Client: The target is a response regulator: MSSVHNTPNFDGWRALILHRPHQNVDALFAQCARIGIAAEQAWPDFPRDRSAEEFNVLLIDADMGHDEQFPWRQGEAPLPMIALIGSEAPGRIAWTIAQGADAQLLKPIGSAGLYSALMVASHSFVRRRALDRDVAALKDRLARRQELAEATALLMLRKNCGASEAYQHLRLTAMSRSCSIEDVAAAIVQEFENHGLKNADHGR
The starting nanobody is: QLQLVESGGGLVQAGGSMRLSCAASRNKFFDEMGWHRQAPGKQRELVAKIEDKGPQFADSVKGRFTISRDNTKNTVYLQMNSLKVEDTAVYYCAAITILGIFAYWGQGTQVTVSS

Computed backbone of the complex, before any changes:
């Protein structure tokens, strides 16, 4: 047997099955029990009195599903999502793609298949969450660079100096205070917005 | 809103020494920090300031007073030695921000030099 570290463990997970009562749902309950997952069934909507954070995975009915079932924007599910597909009609497949399903499981649901769907969905979800975090971090870095440029320009105007000299002033100030140059820049921009804009609007 | 807090004032005998401190909010950045004073019936005058080019002093206190900054504490100090009765005044901390157009003042601390 390989190491326990190489085997994904879903024991203790909570699943929500967004599907009408059906023998497919009964089969999913049985598979969840074998894996150690506590499953709940709801239909048609994600329960309004519940949070997505209460669950580790969402199973959705692709055959009867619709956009209004979910409290999040299309494609932005905050947990792994598995589509349950009976009809392979192109429109239903397109719908599952638009919802951002992380994996799929074909109907009729038998005694196997959920574990592999969980592995795929969990992996896909982790990757898309990591990408979202990377994009957010890059946007934050861009905003901080824009603020630094603004502070530099303000110093150039107020000190009647070139950009290189203004930037050096920011750097030396940050060094003397043991803080980041971005901290200094933010404080300068805030100071100008709090006082300088009001004075400039009123003239001299 | 108050950004500068003075401490260290009081009563001292002529010839004595006294140290004033002025702490600024850590989220404020100043190019210049210093001290002014106002004696009864007189106008407020510069005593000492410290900026990138170093300290500067009023002629009346040169050689007797020193000024220093602790940038990590965002604090400026005025060491006053060989005090004279004419040094009696309310001493105010003042600072000019890195943009050079905003000045902040403390509430003042009384220094009284008795003969």
């Amino acid at each position: 047997m390989s190491s326990v570290h190489n085997t994904p463990n879903f024991d203790g997970w909570r699943a929500l099955i967004l599907h009408r009562p059906h023998q497919n749902v009964d089969a999913l309950f049985a598979q969840c029990a074998r894996i150690g997952i506590a499953a709940e069934q709801a239909w048609p909507d994600f329960p309004r009195d519940r949070s997505a954070e209460e669950f580790n995975v969402l199973l959705i009915d692709a055959d009867m599903g619709h956009d209004e079932q979910f409290p999040w924007r299309q494609g932005e599910a905050p947990l792994p999502m598995i589509a349950l597909i009976g009809s392979e009609a192109p429109g239903r497949i397109a719908w599952t793609i638009a919802q951002g399903a992380d994996a799929q499981l074909l109907k009729p649901i038998g005694s196997a298949g959920l574990y592999s769907a969980l592995m795929v969905a969990s992996h896909s979800f982790v990757r898309r969450r990591a990408l979202d975090r990377d994009v957010a971090a890059l946007k934050d870095r861009l905003a901080r660079r824009q603020e630094l440029a603004e502070a530099t320009a303000l110093l150039m105007l107020r000190k009647n100096c070139g950009a290189s000299e203004a930037y050096q002033h920011l750097r030396l100030t940050a060094m003397s205070r043991s803080c980041s140059i971005e901290d200094v820049a933010a404080a300068i921009v805030q100071e100008f917005e709090n006082h300088g804009l009001k004075n400039a609007d009123h003239g001299r | 809103q108050l950004q500068l807090v003075e401490s260290g004032g009081g009563l001292v005998q002529a010839g004595g020494s006294m140290r004033l401190s002025c702490a600024a909010s850590r989220n404020k950045f100043f190019d210049e920090m210093g001290w002014h004073r106002q004696a009864p019936g007189k106008q407020r005058e510069l005593v000492a300031k410290i900026e990138d080019k170093g300290p500067q002093f009023a002629d009346s206190v040169k050689g007797r007073f020193t000024i220093s900054r602790d940038n990590t504490k965002n604090t400026v100090y005025l060491q006053m030695n060989s005090l004279k009765v004419e040094d009696t005044a309310v001493y105010y901390c003042a600072a000019i921000t890195i943009l050079g157009i905003f000045a902040y003042w403390g509430q003042g601390t009384q220094v009284t030099v008795s003969s």
How does it sit?

Consultant: Structures and binding effects here are computed estimates, untested by experiment. Numbering runs sequentially along each chain, without an antibody scheme, so residues above 115 are always the target's.

The nanobody meets a mostly helical surface. In CDR1, Phe29 rests against a patch including target Arg177 and Ala187, while Asp31 forms a salt bridge with Lys159. In CDR3, Thr97 hydrogen-bonds to target Glu191, and Ile98 and Leu99 flank Ile188.

Client: Does the first trial, Met33 to Glu with Ile98 to Leu, gain affinity?

Consultant: Yes, predicted affinity improves, making this the baseline, the design that subsequent replacements build on. Met33 had no steady contact, whereas Glu33 pairs with positively charged target Arg177. Leu98 keeps Ile188, leaves His169 and Thr173, and moves its backbone hydrogen bond from Lys159 to Glu191. The pose shifts too, and neither replacement can take sole credit.

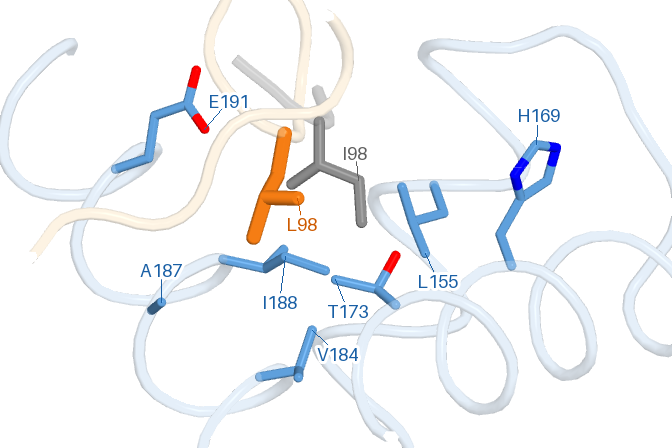
Ile98 to Leu, with the old side chain gray, the new one orange, and target residues including Ile188 and Glu191 blue. Throughout, dashed lines are the polar contacts of just the one model drawn; only those that persist from model to model count as bonds in the text.

Client: Does Asp31 to Glu with Thr97 to Asn compromise binding?

Consultant: Yes, severely in the prediction. Asp31 paired with target Lys159 and Thr97 with Glu191; now no reliable pose emerges. Charge and polarity are preserved, so side-chain geometry may matter at either position.

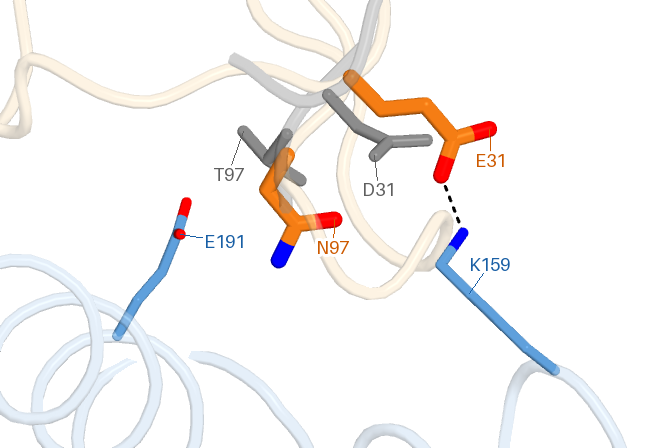
Asp31 to Glu and Thr97 to Asn, with target Lys159 and Glu191.

Client: Is Phe29 to Leu with Leu98 to His predicted to improve on the baseline?

Consultant: No, it is a large step backward. Phe29 lay against target Arg177 and Ala187, and Leu98 against Ile188, but the variant cannot be placed confidently. Polar histidine may suit that nonpolar neighbor poorly, though its effect isn't isolated.

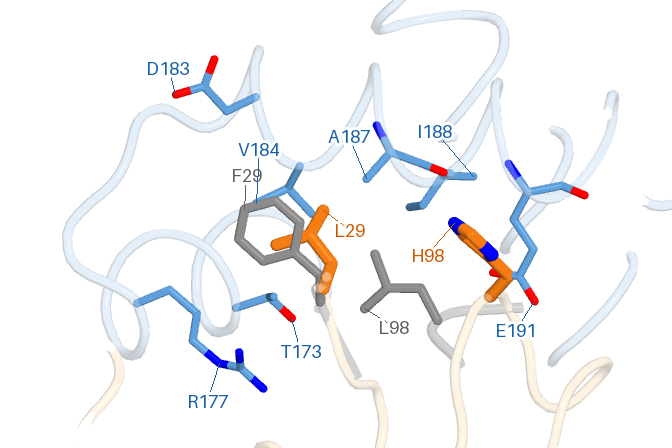
Phe29 to Leu and Leu98 to His, overlaid on the baseline pose near target Arg177 and Ile188.

Client: Is the Leu98 to Arg variant a poorer binder?

Consultant: Yes, it is predicted to be far poorer, with no dependable pose. A long, charged side chain probably fits badly where leucine met target Ile188.

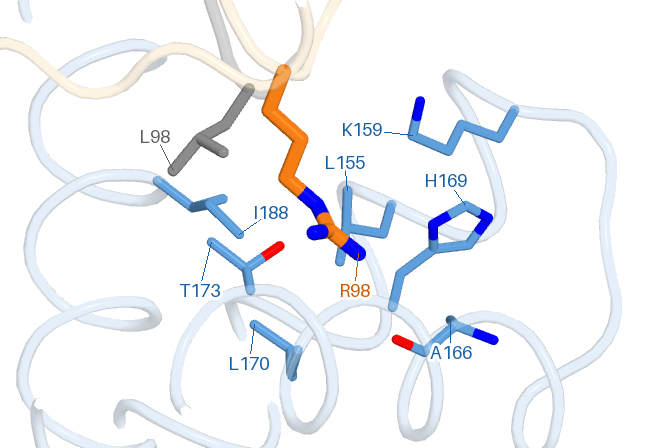
Leu98 to Arg, overlaid on the baseline pose near target Lys159, His169 and Ile188.

Client: Does Ile101 to Leu raise affinity?

Consultant: Yes, modeled affinity improves, and this becomes the baseline. Leu101 retains target Arg158, Glu191 and His195 and also reaches Phe192. Branching farther from the backbone may give a better fit.

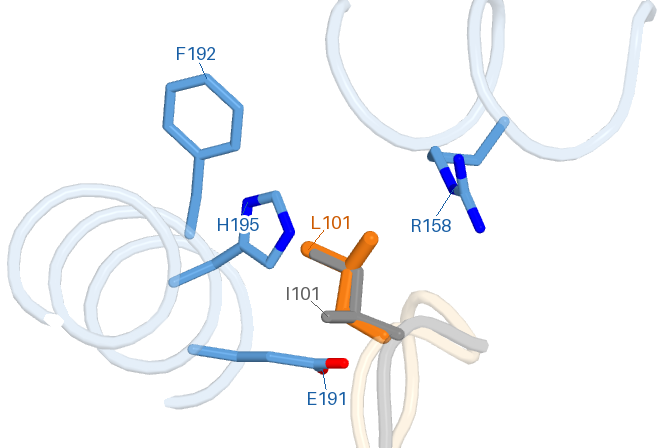
Ile101 to Leu, with target Arg158, Glu191, Phe192 and His195.

Client: Does Glu33 to Arg with Thr97 to Val weaken binding?

Consultant: Yes, predicted binding suffers greatly. The pose changes, and neither new residue holds a steady contact. Arginine reverses the charge that complemented target Arg177, and valine lacks threonine's hydroxyl for bonding to Glu191. Either could be responsible.

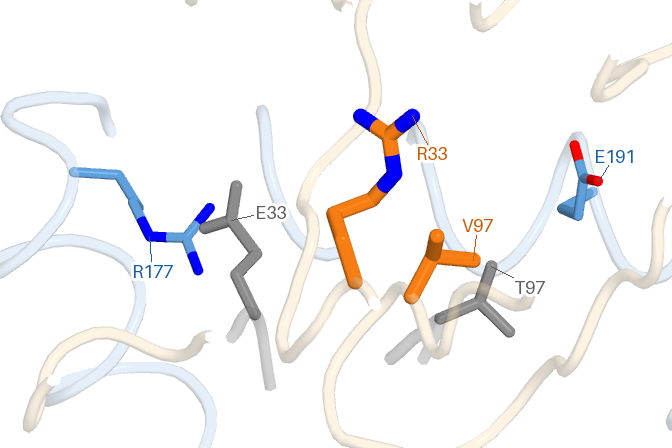
Glu33 to Arg and Thr97 to Val, with target Arg177 and Glu191.

Client: Is Asp52 to Thr with Phe102 to Trp expected to be an improvement?

Consultant: No, roughly equal, so the baseline stays. Position 52 trades a hydrogen bond to target His169 for packing against His169 and Leu172. Trp102 keeps most of phenylalanine's neighbors but loses Lys198, so its larger ring finds no new partner.

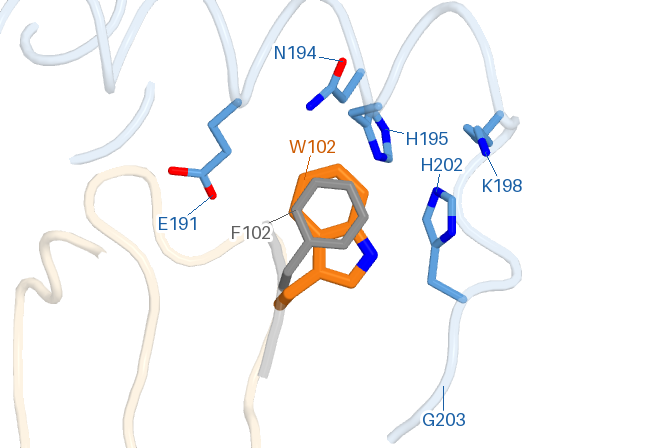
Phe102 to Trp, with target Glu191, Asn194, His195 and Lys198.

Client: Does Asp31 to Asn with Leu99 to Met make a poorer binder?

Consultant: Yes, a much poorer one by prediction. Neutral Asn31 loses the salt bridge to target Lys159 and only grazes His169. Met99 keeps the backbone hydrogen bonds but loses Leu155 and Phe192. Both losses plausibly contribute.

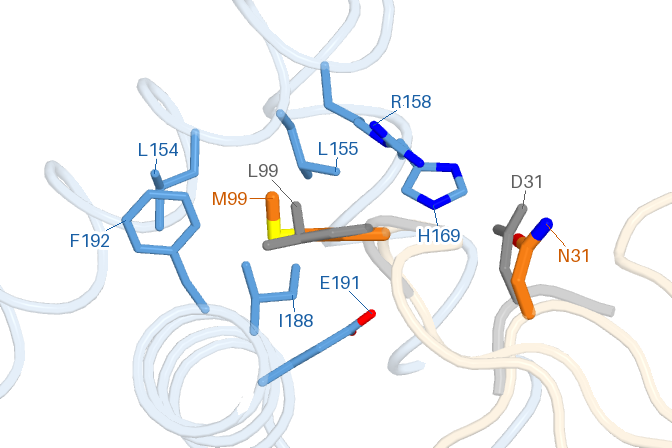
Asp31 to Asn and Leu99 to Met, with target Leu155, His169 and Phe192.

Client: Does Lys28 to Ile with Phe102 to Ala gain affinity?

Consultant: No, computed affinity is about unchanged, and neither is kept. Position 28 merely brushes target Arg177 either way. Ala102 retains His195 while giving up Glu191, Asn194 and Lys198.

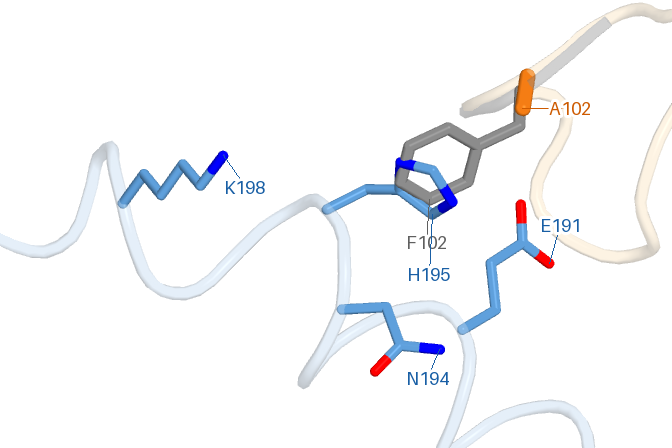
Phe102 to Ala, with target Glu191, Asn194, His195 and Lys198.

Client: Does Gln56 to Thr compromise binding?

Consultant: No, it is predicted to match the baseline, which stays. Neither residue at this CDR2 position engages the target steadily.

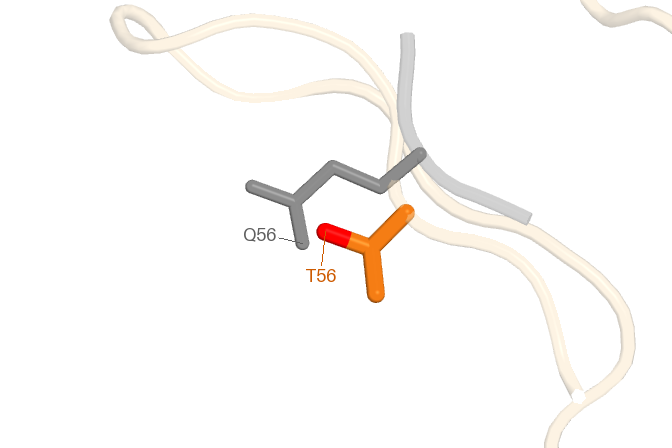
Gln56 to Thr, with no target residue close enough to draw.

Client: Is Phe102 to Ala alone predicted to be an improvement?

Consultant: No, roughly equal, so Phe102 remains. Alanine again touches only target His195, suggesting that the ring's broader contacts add little.

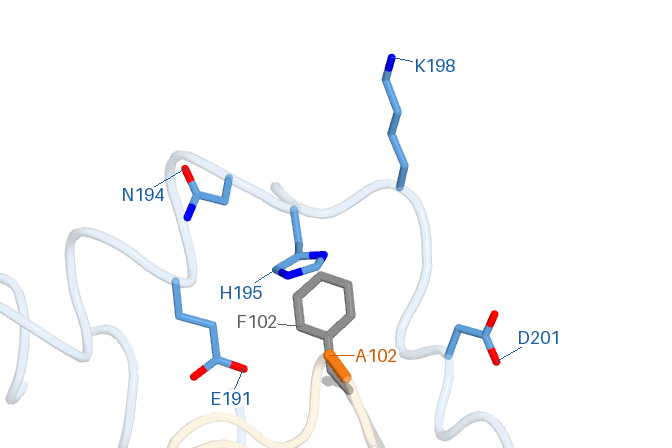
Phe102 to Ala, with target residues including Asn194, His195 and Lys198.

Client: Is the Leu99 to Gly variant a poorer binder?

Consultant: Yes, far poorer in the model, which finds no convincing pose. Leu99 nestled among target Leu154, Leu155, Ile188 and Phe192, its backbone bonded to Arg158 and Glu191. Glycine removes the hydrophobic side chain and may also loosen the loop.

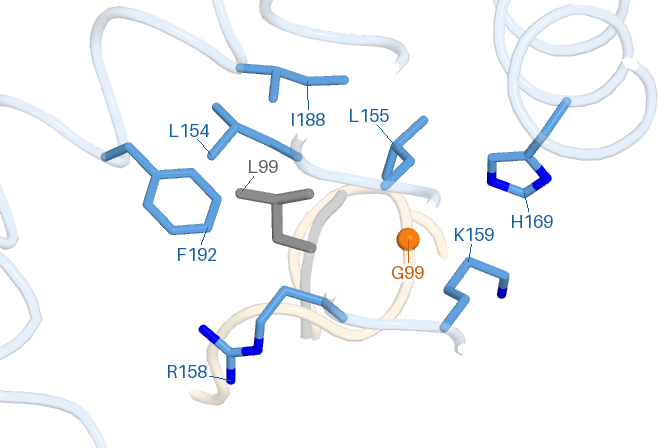
Leu99 to Gly, with target Leu154, Leu155, Ile188 and Phe192.

Client: Does Phe29 to Ile increase affinity?

Consultant: Yes, predicted affinity improves, giving a new baseline. Ile29 keeps target Arg177, Asp183 and Ala187 and exchanges Cys179 for Val184. Binder Leu98 also gains Ala187, and framework Arg69 hydrogen-bonds to Ser176. A compact, branched side chain may settle against this helix better than a ring.

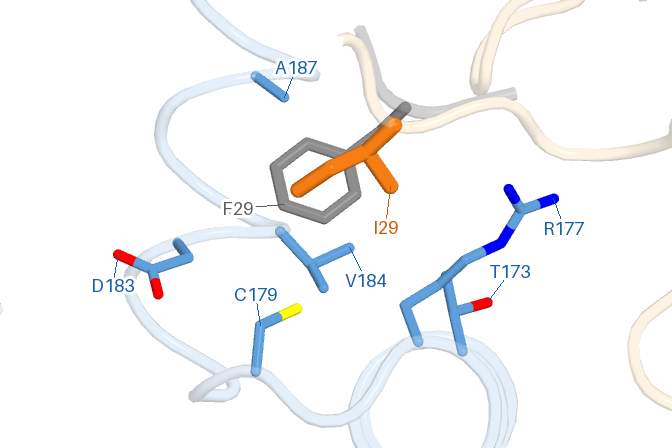
Phe29 to Ile, with target Arg177, Cys179, Val184 and Ala187.

Client: Does Asp31 to Glu with Thr97 to Trp impair binding?

Consultant: Yes, predicted binding falls sharply, leaving no trustworthy pose. Asp31 bonded to target Lys159 and His169, and Thr97 to Glu191. Tryptophan may be too bulky, but both trials containing Glu31 fare badly, so the longer acid is also suspect.

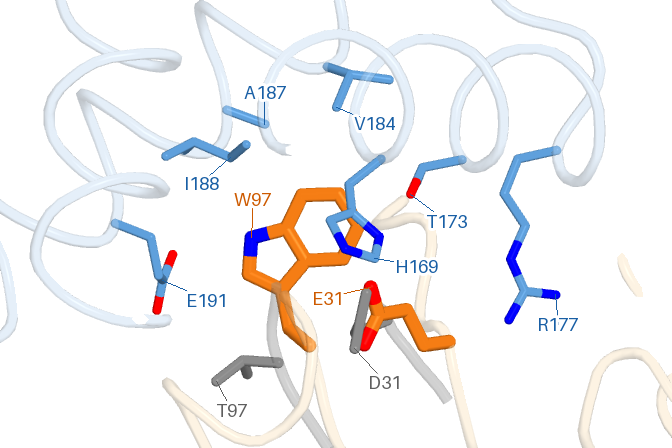
Asp31 to Glu and Thr97 to Trp, with target His169, Ile188 and Glu191.

Client: Is Leu99 to Ser expected to improve on the baseline?

Consultant: No, it is a major step backward, with uncertain placement. Small, polar serine presumably cannot cover target Leu154, Leu155, Ile188 and Phe192. Together with glycine, it points to a need for hydrophobic bulk.

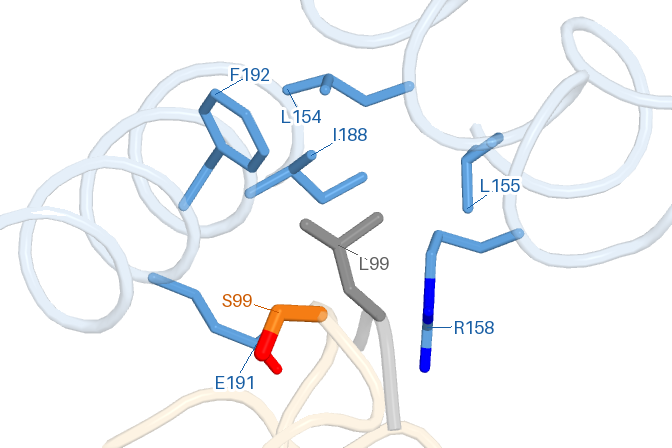
Leu99 to Ser, overlaid on the baseline pose near target Leu154, Leu155, Ile188 and Phe192.

Client: With Ile29 present, does Phe102 to Ala make a poorer binder?

Consultant: No, an equivalent one by prediction, and the baseline stands. Alanine only skims target Glu191 and His195 and loses Asn194 and Lys198, so the ring again looks dispensable.

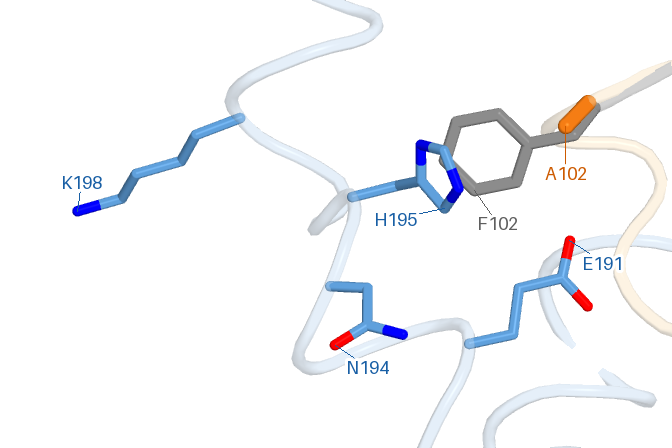
Phe102 to Ala, with target Glu191, Asn194, His195 and Lys198.

Client: Does Asp52 to Val with Leu101 to Tyr gain affinity?

Consultant: Yes, computed affinity improves, and both are kept. Val52 gives up the hydrogen bond to target His169 but still rests against it and adds nonpolar Leu172. Tyr101 preserves leucine's contacts with Arg158, Glu191 and His195. Thr52 reached Leu172 too, in a trial without improvement, so contacts alone don't explain this gain or assign the credit.

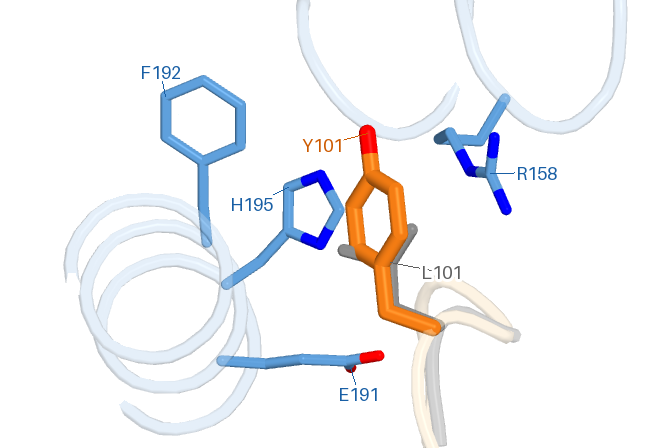
Leu101 to Tyr, with target Arg158, Glu191, Phe192 and His195.

Client: Which design is best overall?

Consultant: That one, predicted to bind far better than the start, with a confidently modeled interface. It carries Ile29, Glu33, Val52, Leu98 and Tyr101: QLQLVESGGGLVQAGGSMRLSCAASRNKIFDEEGWHRQAPGKQRELVAKIEVKGPQFADSVKGRFTISRDNTKNTVYLQMNSLKVEDTAVYYCAAITLLGYFAYWGQGTQVTVSS

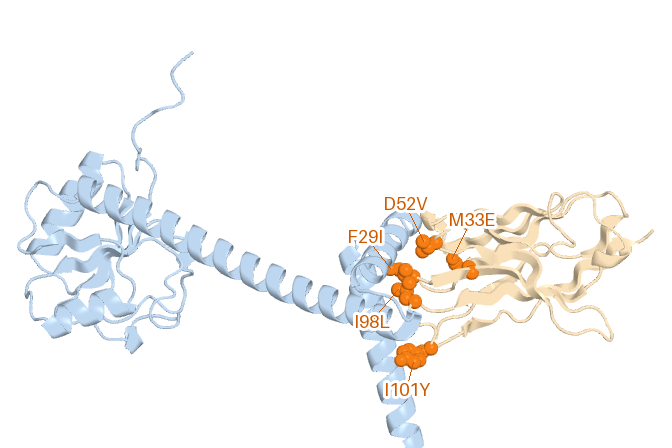
The final complex, with the target pale blue, the binder pale orange, and side chains that differ from the start as orange spheres.

Client: What does this target want from a binder?

Consultant: The predictions favor a hydrophobic center with well-placed polar partners. Binder Leu98 and Leu99 cover the patch around target Ile188, while compact Ile29 meets Val184 and Ala187. Acidic Asp31 and Glu33 complement target Lys159 and Arg177, and Thr97 and the CDR3 backbone hydrogen-bond to Glu191, although the evidence for those polar side chains comes from paired replacements.

At binder position 101, leucine is favored over isoleucine, and tyrosine does well alongside Val52. Positions 28, 56 and 102 appear tolerant of the replacements tried. The predictions argue against shrinking Leu99 or putting arginine at 98 and, less certainly, against altering Asp31 or Thr97 or reversing the charge at 33.